The site on this periplasmic protein from Neisseria elongata posed a mixed chemical problem. Its helices presented greasy methionine, leucine and phenylalanine side chains alongside arginines and glutamates, and a nearby loop carried more charges. A binder had to cover the nonpolar surface while keeping the charged groups paired or in water.

Target sequence: MSVGCLLPHAAYATPLQDDLIAIRTAMQAELASDRDYGEMNRQAKTFEERLAILCLQQAEAESIVRHLRQIKMHSKEGRTIRDKMAGSFEKISNIMTVGITVKPEDIPAFSTMAENMKTASRETLAVMREYAELAEKHGVANNK

The starting binder was a nanobody (VHH), numbered here sequentially along its chain: EVQLVESGGGLVQAGGSLRLSCVASGIRISRFSMAWYRQPPGNERDWVATIDIEGTEYADSVKGRFTVSRDNAKNTLYLQMNSLEPEDTATYYCWDYFLAIWGQGTLVTVSS

Predicted structure:
Amino acid sequence: MSVGCLLPHAAYATPLQDDLIAIRTAMQAELASDRDYGEMNRQAKTFEERLAILCLQQAEAESIVRHLRQIKMHSKEGRTIRDKMAGSFEKISNIMTVGITVKPEDIPAFSTMAENMKTASRETLAVMREYAELAEKHGVANNK
Amino acid sequence: EVQLVESGGGLVQAGGSLRLSCVASGIRISRFSMAWYRQPPGNERDWVATIDIEGTEYADSVKGRFTVSRDNAKNTLYLQMNSLEPEDTATYYCWDYFLAIWGQGTLVTVSS
């Protein structure tokens, strides 16, 4: 083996490319679960079952936030998009944390939670589209 | 590992119909914004349609002829293509905005 670990042809990733790949790797790891929360909620028959599902969703969002924030960033653009993504999932986690405490009869509180979740979900979709566009622009969006 | 696998492409006469499928594994597509793109021979990829929790959106060139949908139970994204024209000839790709991942593509050839 030559200095072969150090003689890459045009295989060098830029600091931003490294950051975008690290973000995708983290997201793939966090979202590897085969869980379908919509289907789980449709199958749930009790408030306790729905609460358990909400707890799982909150734990997932919190894990995503921690994982993203642990990535060492090597570029300003990578740090910016990572922080936007982590912030969007943090808002979702915070809404779910509040929702876990809502009493089953408090219809207005559930309605407020649902509206807040809709807004936060739109924000997350927008940030993820921003990530995807950045990844495509910089050649890290591929099927490998 | 997350994968997107397209199928359903083939040769079809102008005016005909095809339905493309994109089967996802490793993620649940119900949670994401997904799209169809196409790459005509010798050209760049063009956006075709997007689906997310708020609805669908289409490129002007395919409005009224193509319909994107998904079946969450099968974890599958669909593109129904009607009134096909030779200009629709392309390799069609599904795209996941969450992870910035393309499928492998499926070729659609529309003969005149």

Structures and the effects of each mutation were inferred from computer predictions, never measured.

In the starting model, the binder's CDR3 loop (W95 to I101) lay across the target's helices, with F98 against a hydrophobic patch of target M27, L31, F89 and M128. Binder R31 in CDR1 formed a salt bridge with target E60, while D52 and E54 in CDR2 paired with target R129 and R122. Each candidate was built from, and compared with, the best design so far, called the baseline.

## Candidate 1

With R31→K, W95→L and F98→V, computed binding went down. No reliable pose emerged, so only the old contacts offered clues. Lysine kept the charge that had paired with target E60 but had less reach. The two CDR3 mutations shrank side chains that had covered target A132 and A141 and the hydrophobic patch. Their effects could not be separated, and none was kept.

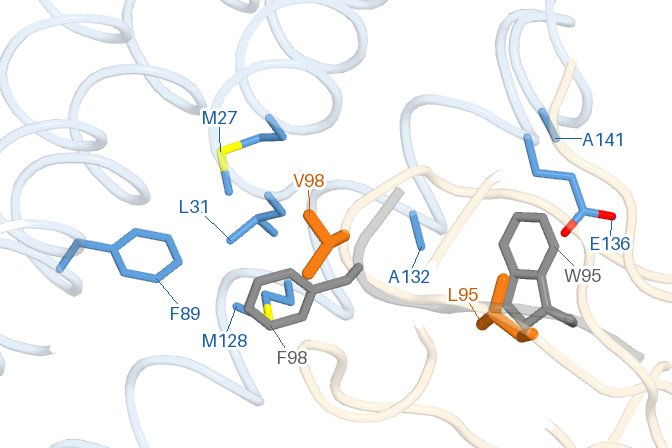
F98→V and W95→L near target M27, L31, F89, M128, A132 and A141, with old side chains in gray, new ones in orange and target residues in blue. Each close-up shows one of several predicted models, with close polar atoms joined by dashes; the text counts only contacts that most of the models share.

## Candidate 2

Y97→N alone left computed binding about level. The CDR3 tyrosine had rested against target R129, whereas asparagine only grazed target M128, R129 and A132. The ring therefore seemed to contribute little. The baseline stayed as it was.

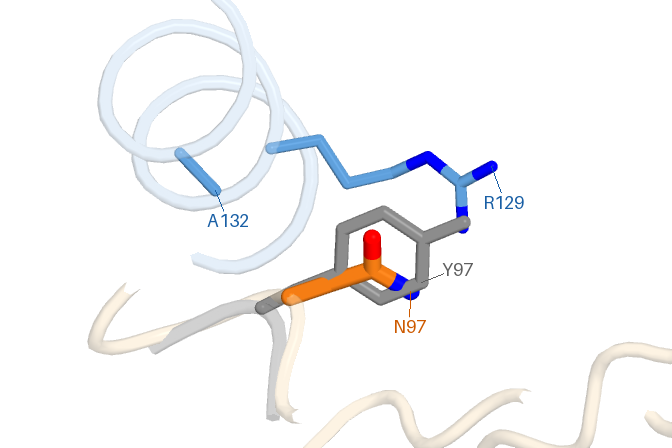
Y97→N beside target R129 and A132.

## Candidate 3

The combination of I53→L, Y97→N and F98→S ranked better and became the baseline. Binder position 53, in CDR2, went from brushing target S121 and L125 to having no consistent contact, while N97 lay against target R129. S98 retained only target M128 from the hydrophobic patch, and binder L99 lost target Q28.

These reduced contacts did not explain the gain. Smaller side chains may have let CDR3 settle more comfortably. Since Y97→N had been neutral alone, the other mutations or their combination probably mattered, but neither was isolated.

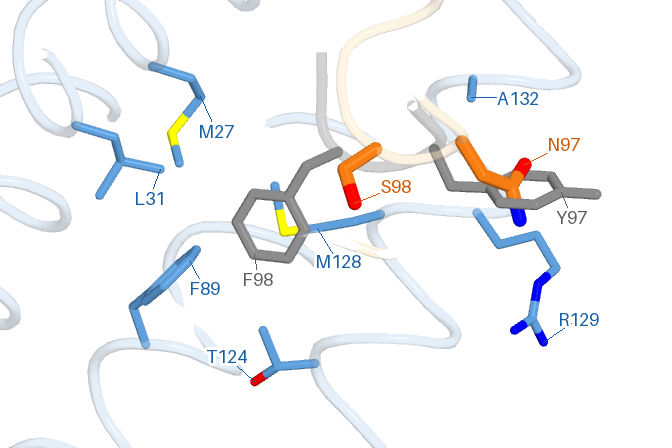
F98→S and Y97→N with target M27, L31, F89, M128 and R129.

## Candidate 4

R31→K, F32→V and L99→D together sent computed binding sharply down, and no dependable pose was found. In the baseline these residues had met target E60, L31 and R24, respectively. Aspartate might seem a natural partner for that arginine, but leucine had been packing against it, and a charge is costly to bury. Losing the F32 ring could equally have hurt. All were discarded.

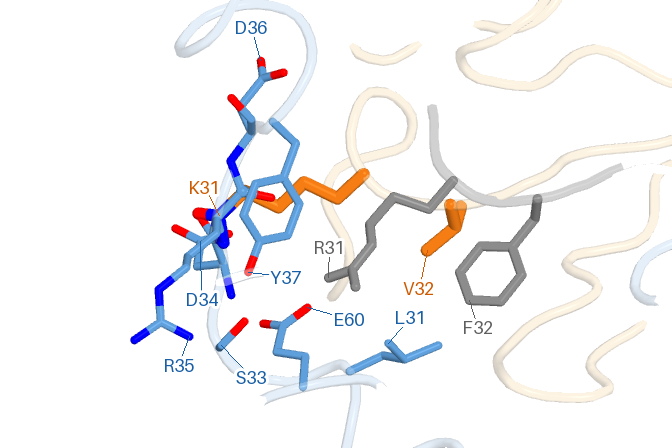
R31→K and F32→V near target L31, the S33 to Y37 stretch and E60.

## Candidate 5

A design carrying S30→N, F32→Y and L99→V ranked worse and was dropped. In CDR1, N30 hydrogen-bonded to target D36, Y32 extended from target L31 to F89 and M128, and R31 gained contacts around target L31, S33 and R35. In CDR3, V99 traded target R24 for M27 and Q28, and A100 lost target A141. The CDR1 gains may have come at the expense of CDR3's seating.

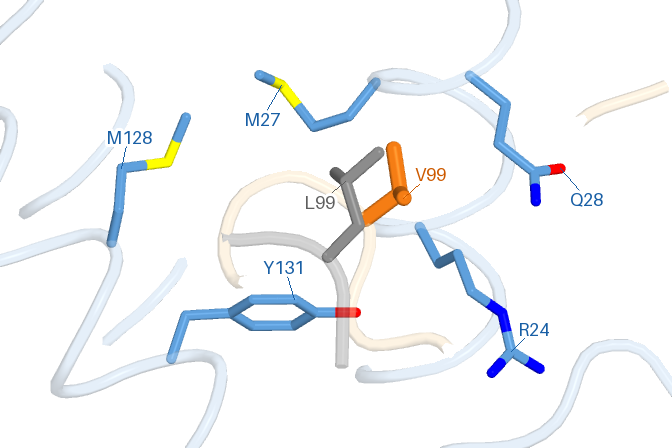
L99→V among target R24, M27, Q28, M128 and Y131.

## Candidate 6

Computed binding fell steeply with F32→M, S98→L and L99→Y, leaving no trustworthy pose. A flexible chain replaced the ring on target L31, and larger side chains replaced those on target M128 and R24. Enlarging adjacent CDR3 residues may have crowded the interface, though no single cause was isolated. The baseline remained.

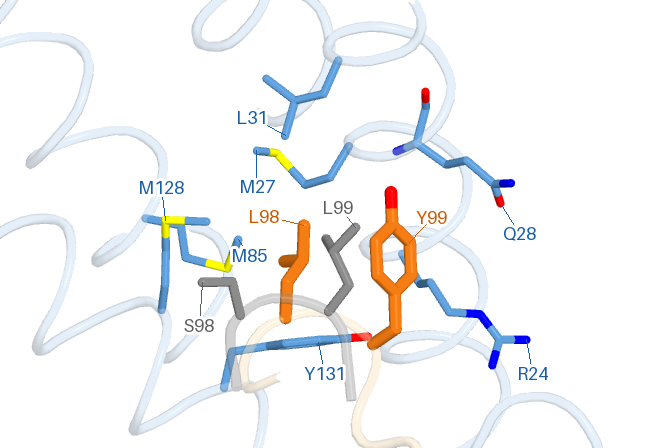
L99→Y and S98→L near target R24, M27, L31 and M128.

## Candidate 7

G55→S, N97→Y and A100→G ranked far worse and were set aside. Binder position 55 had no lasting contact in either form, and 97 stayed on target R129. A100 had nestled against target A132 and A141, with its backbone hydrogen-bonded to target R24 and N142. Glycine made only glancing contacts. Both CDR2 salt bridges vanished as framework R45 gained one with target E136, suggesting that the binder had shifted.

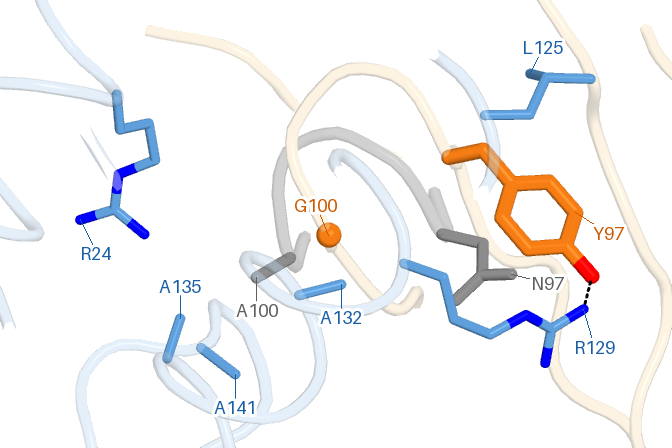
A100→G and N97→Y with target R24, R129, A132 and A141.

## Candidate 8

On its own, S98→R drove computed binding far down. The serine had sat against target M128, and with arginine the binder could not be placed convincingly. A long, charged side chain was probably a poor match for this close, nonpolar setting. Serine was retained.

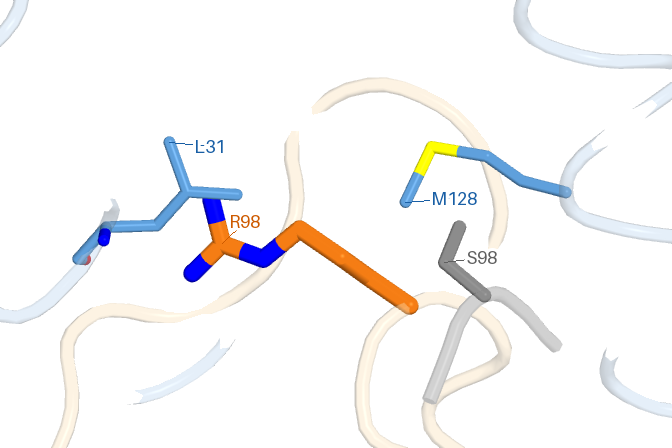
S98→R near target L31 and M128, with the variant laid onto the baseline's pose.

## Candidate 9

With S33→P, E54→I and N97→D, the design ranked worse and was not kept. Proline lost the serine's light contact with target L125 and R129. Isoleucine could not form the salt bridge to target R122 and leaned on target K118 instead. D97 lay on target M128 rather than pairing with R129, and binder D52 lost its bridge to that arginine. Leaving both target arginines without these partners was a plausible cost.

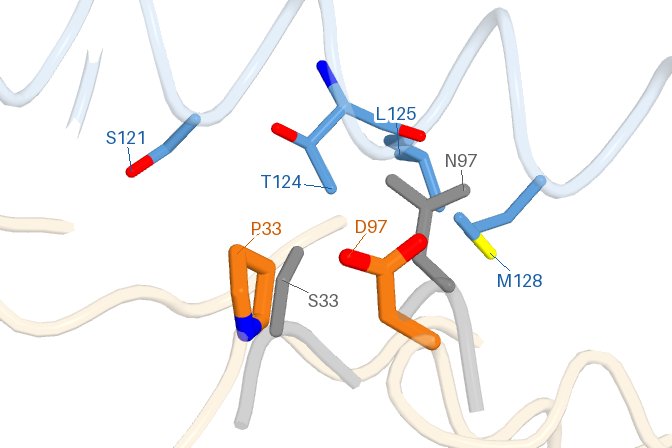
N97→D and S33→P near target S121, T124, L125 and M128, with the old binder laid onto the new pose.

## Candidate 10

D52→E, L99→D and A100→W produced a large drop in computed binding, with no credible pose. The first lengthened the acid paired with target R129, and the second again put charge where leucine had met target R24. Tryptophan may have been too big for alanine's place against target A132 and A141. None was carried forward.

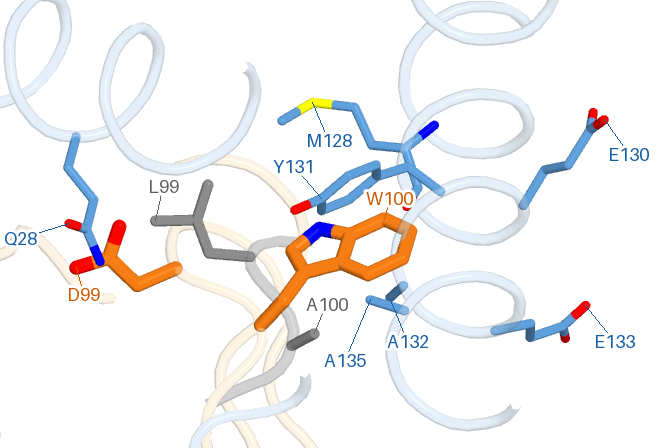
A100→W and L99→D near target Q28, M128, Y131, A132 and A135, with the variant laid onto the baseline's pose.

## Candidate 11

The single mutation F32→P ranked much worse. Phenylalanine had rested on target L31, but proline made no sustained contact. Binder R31 moved onto that leucine, and A100 exchanged target A141 for Y131. Proline removed the aromatic surface and also restricts the backbone, so lost packing and a reshaped CDR1 were both possible causes. F32 stayed.

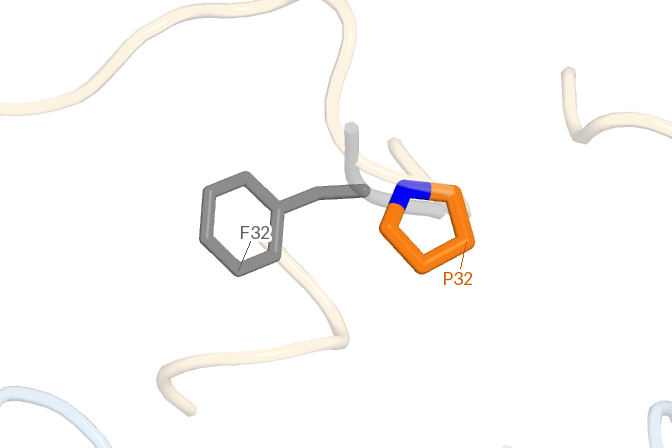
F32→P with the old binder laid onto the new pose, where no target residue was close enough to draw.

## Candidate 12

When R28→K, R31→S and S98→F were combined, computed binding went down heavily and the pose was unresolved. Binder R28 had lain against target D34, and serine could not replace R31's salt bridge to target E60. Restoring the original phenylalanine beside target M128 did not offset whatever was lost, although its own effect was hidden among the others. The baseline held.

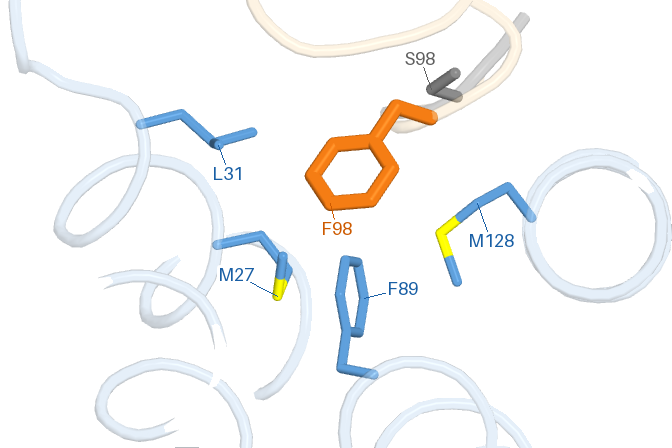
S98→F facing target M27, L31, F89 and M128.

## Candidate 13

D52→E, S98→Q and L99→F ranked worse and were left behind. E52 kept the salt bridge to target R129 but lost the packing on target L125. Q98 stayed on target M128, and F99 spread from target R24 onto M27, Q28 and L31. CDR1 also gained contacts with target D36 and Y37. The broader interface did not account for the decline, though the extra bulk may have strained the fit.

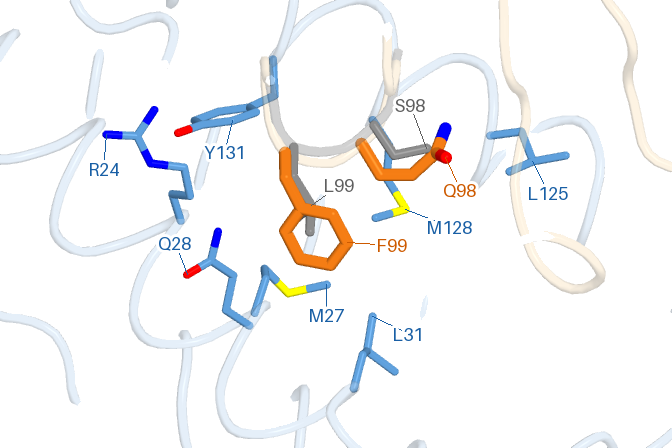
L99→F and S98→Q with target R24, M27, Q28, L31 and M128.

## Candidate 14

S30→D raised computed binding and gave a new baseline. The CDR1 serine had scarcely reached target D36, and aspartate placed a like charge near it, which would normally repel. However, binder R28 gained a salt bridge to D36, and F32 gained packing on target M128. The benefit was probably indirect, perhaps because D30 helped position R28 and the surrounding loop.

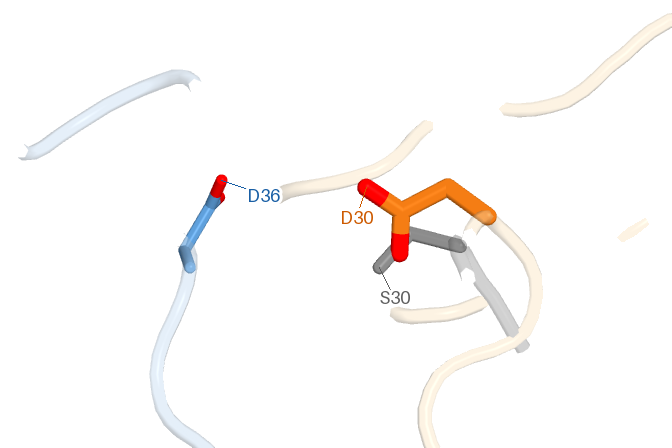
S30→D beside target D36.

## Candidate 15

G26→P, R28→G and E54→K ranked far below the new baseline, without a convincing pose. Proline constrained a binder position that had skimmed target L31 and A32. Glycine removed the arginine contacting target D34 and D36, and lysine reversed the charge facing target R122. Giving up two salt bridges was a likely burden, and the set was rejected.

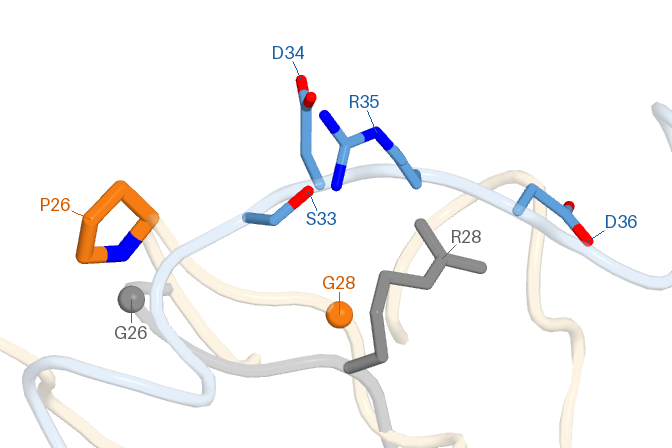
R28→G and G26→P near target S33, D34, R35 and D36, with the variant laid onto the baseline's pose.

## Candidate 16

Computed binding dropped a long way with F32→M, E54→W and A100→E, and the binder's placement was uncertain. F32 had by then been covering target L31, F89, L125 and M128. Tryptophan removed the charge paired with target R122, while glutamate brought size and charge to the snug spot by target A132 and A141. Any of these could have contributed, and none was adopted.

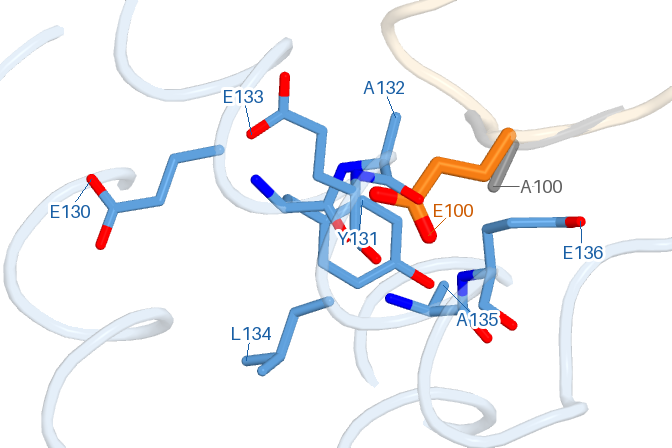
A100→E near target Y131, A132, A135 and E136, with the variant laid onto the baseline's pose.

## Candidate 17

Taken alone, A100→G ranked far worse. Without the methyl group, the residue only brushed target A132, A141 and N142. Binder I101 and W102 also lost their contacts with N142, while R31 gained some with target R35 and Y37. Alanine probably both filled a small space and steadied the backbone for hydrogen bonding, and it was kept.

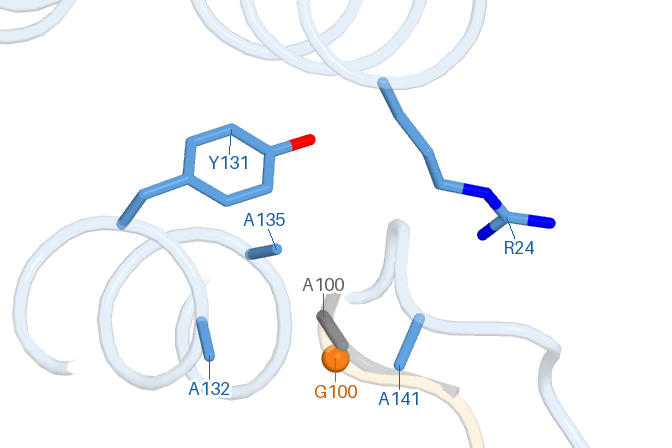
A100→G near target Y131, A132, A135 and A141.

## Candidate 18

S33→R lowered computed binding greatly. The CDR1 serine had lightly touched target L125 and R129, whereas arginine pressed against R129, bringing positive charges together. Farther away, binder I101 lost its packing on target N142, and W102 its packing on target E136. Repulsion or crowding may have displaced the binder. The baseline was unchanged.

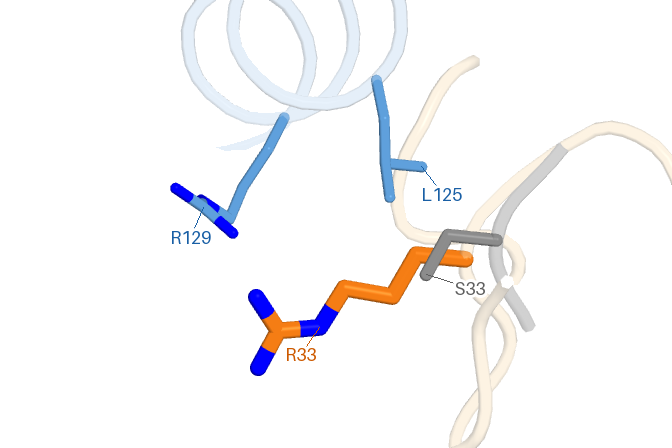
S33→R beside target L125 and R129.

## What the predictions favored

The best design was candidate 14, which carried S30→D, I53→L, Y97→N and F98→S. It ranked far better than the start, with a moderately confident predicted interface.

Final sequence: EVQLVESGGGLVQAGGSLRLSCVASGIRIDRFSMAWYRQPPGNERDWVATIDLEGTEYADSVKGRFTVSRDNAKNTLYLQMNSLEPEDTATYYCWDNSLAIWGQGTLVTVSS

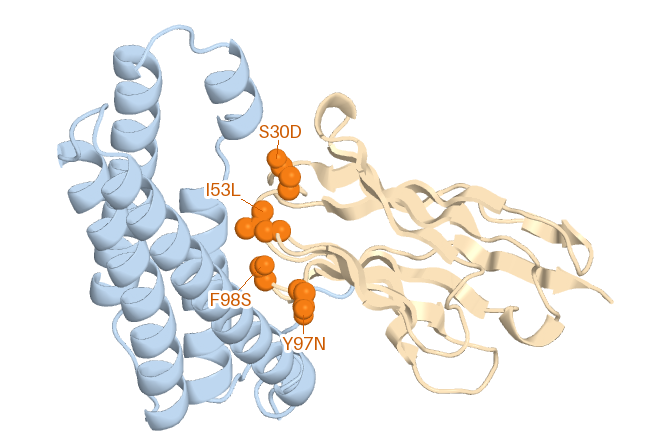
The final complex, with the target in pale blue, the binder in pale orange and side chains that differ from the start as orange spheres.

The predictions favored phenylalanine at binder position 32, covering target L31, F89, L125 and M128, and alanine at 100, fitted against target A132 and A141. Backbone hydrogen bonds from binder A100 and W102 to target N142 accompanied that fit. Small, polar residues suited binder positions 97 and 98 in combination, and leucine remained at 99 against target R24 and M27, although the evidence there came mostly from grouped mutations.

Around this core, the best model paired binder R28 with target D36, R31 with target E60, and E54 with target R122. These pairs were never tested singly. Aspartate at binder position 30 helped despite its acidic neighbor.

The clearest substitutions to avoid were proline at binder position 32, glycine at 100, and arginine at 33 or 98. Designs that added bulk or charge at 99 or 100 also ranked worse. Overall, the predictions favored a compact CDR3 flanked by complementary charges, and extra contacts alone did not ensure better computed binding.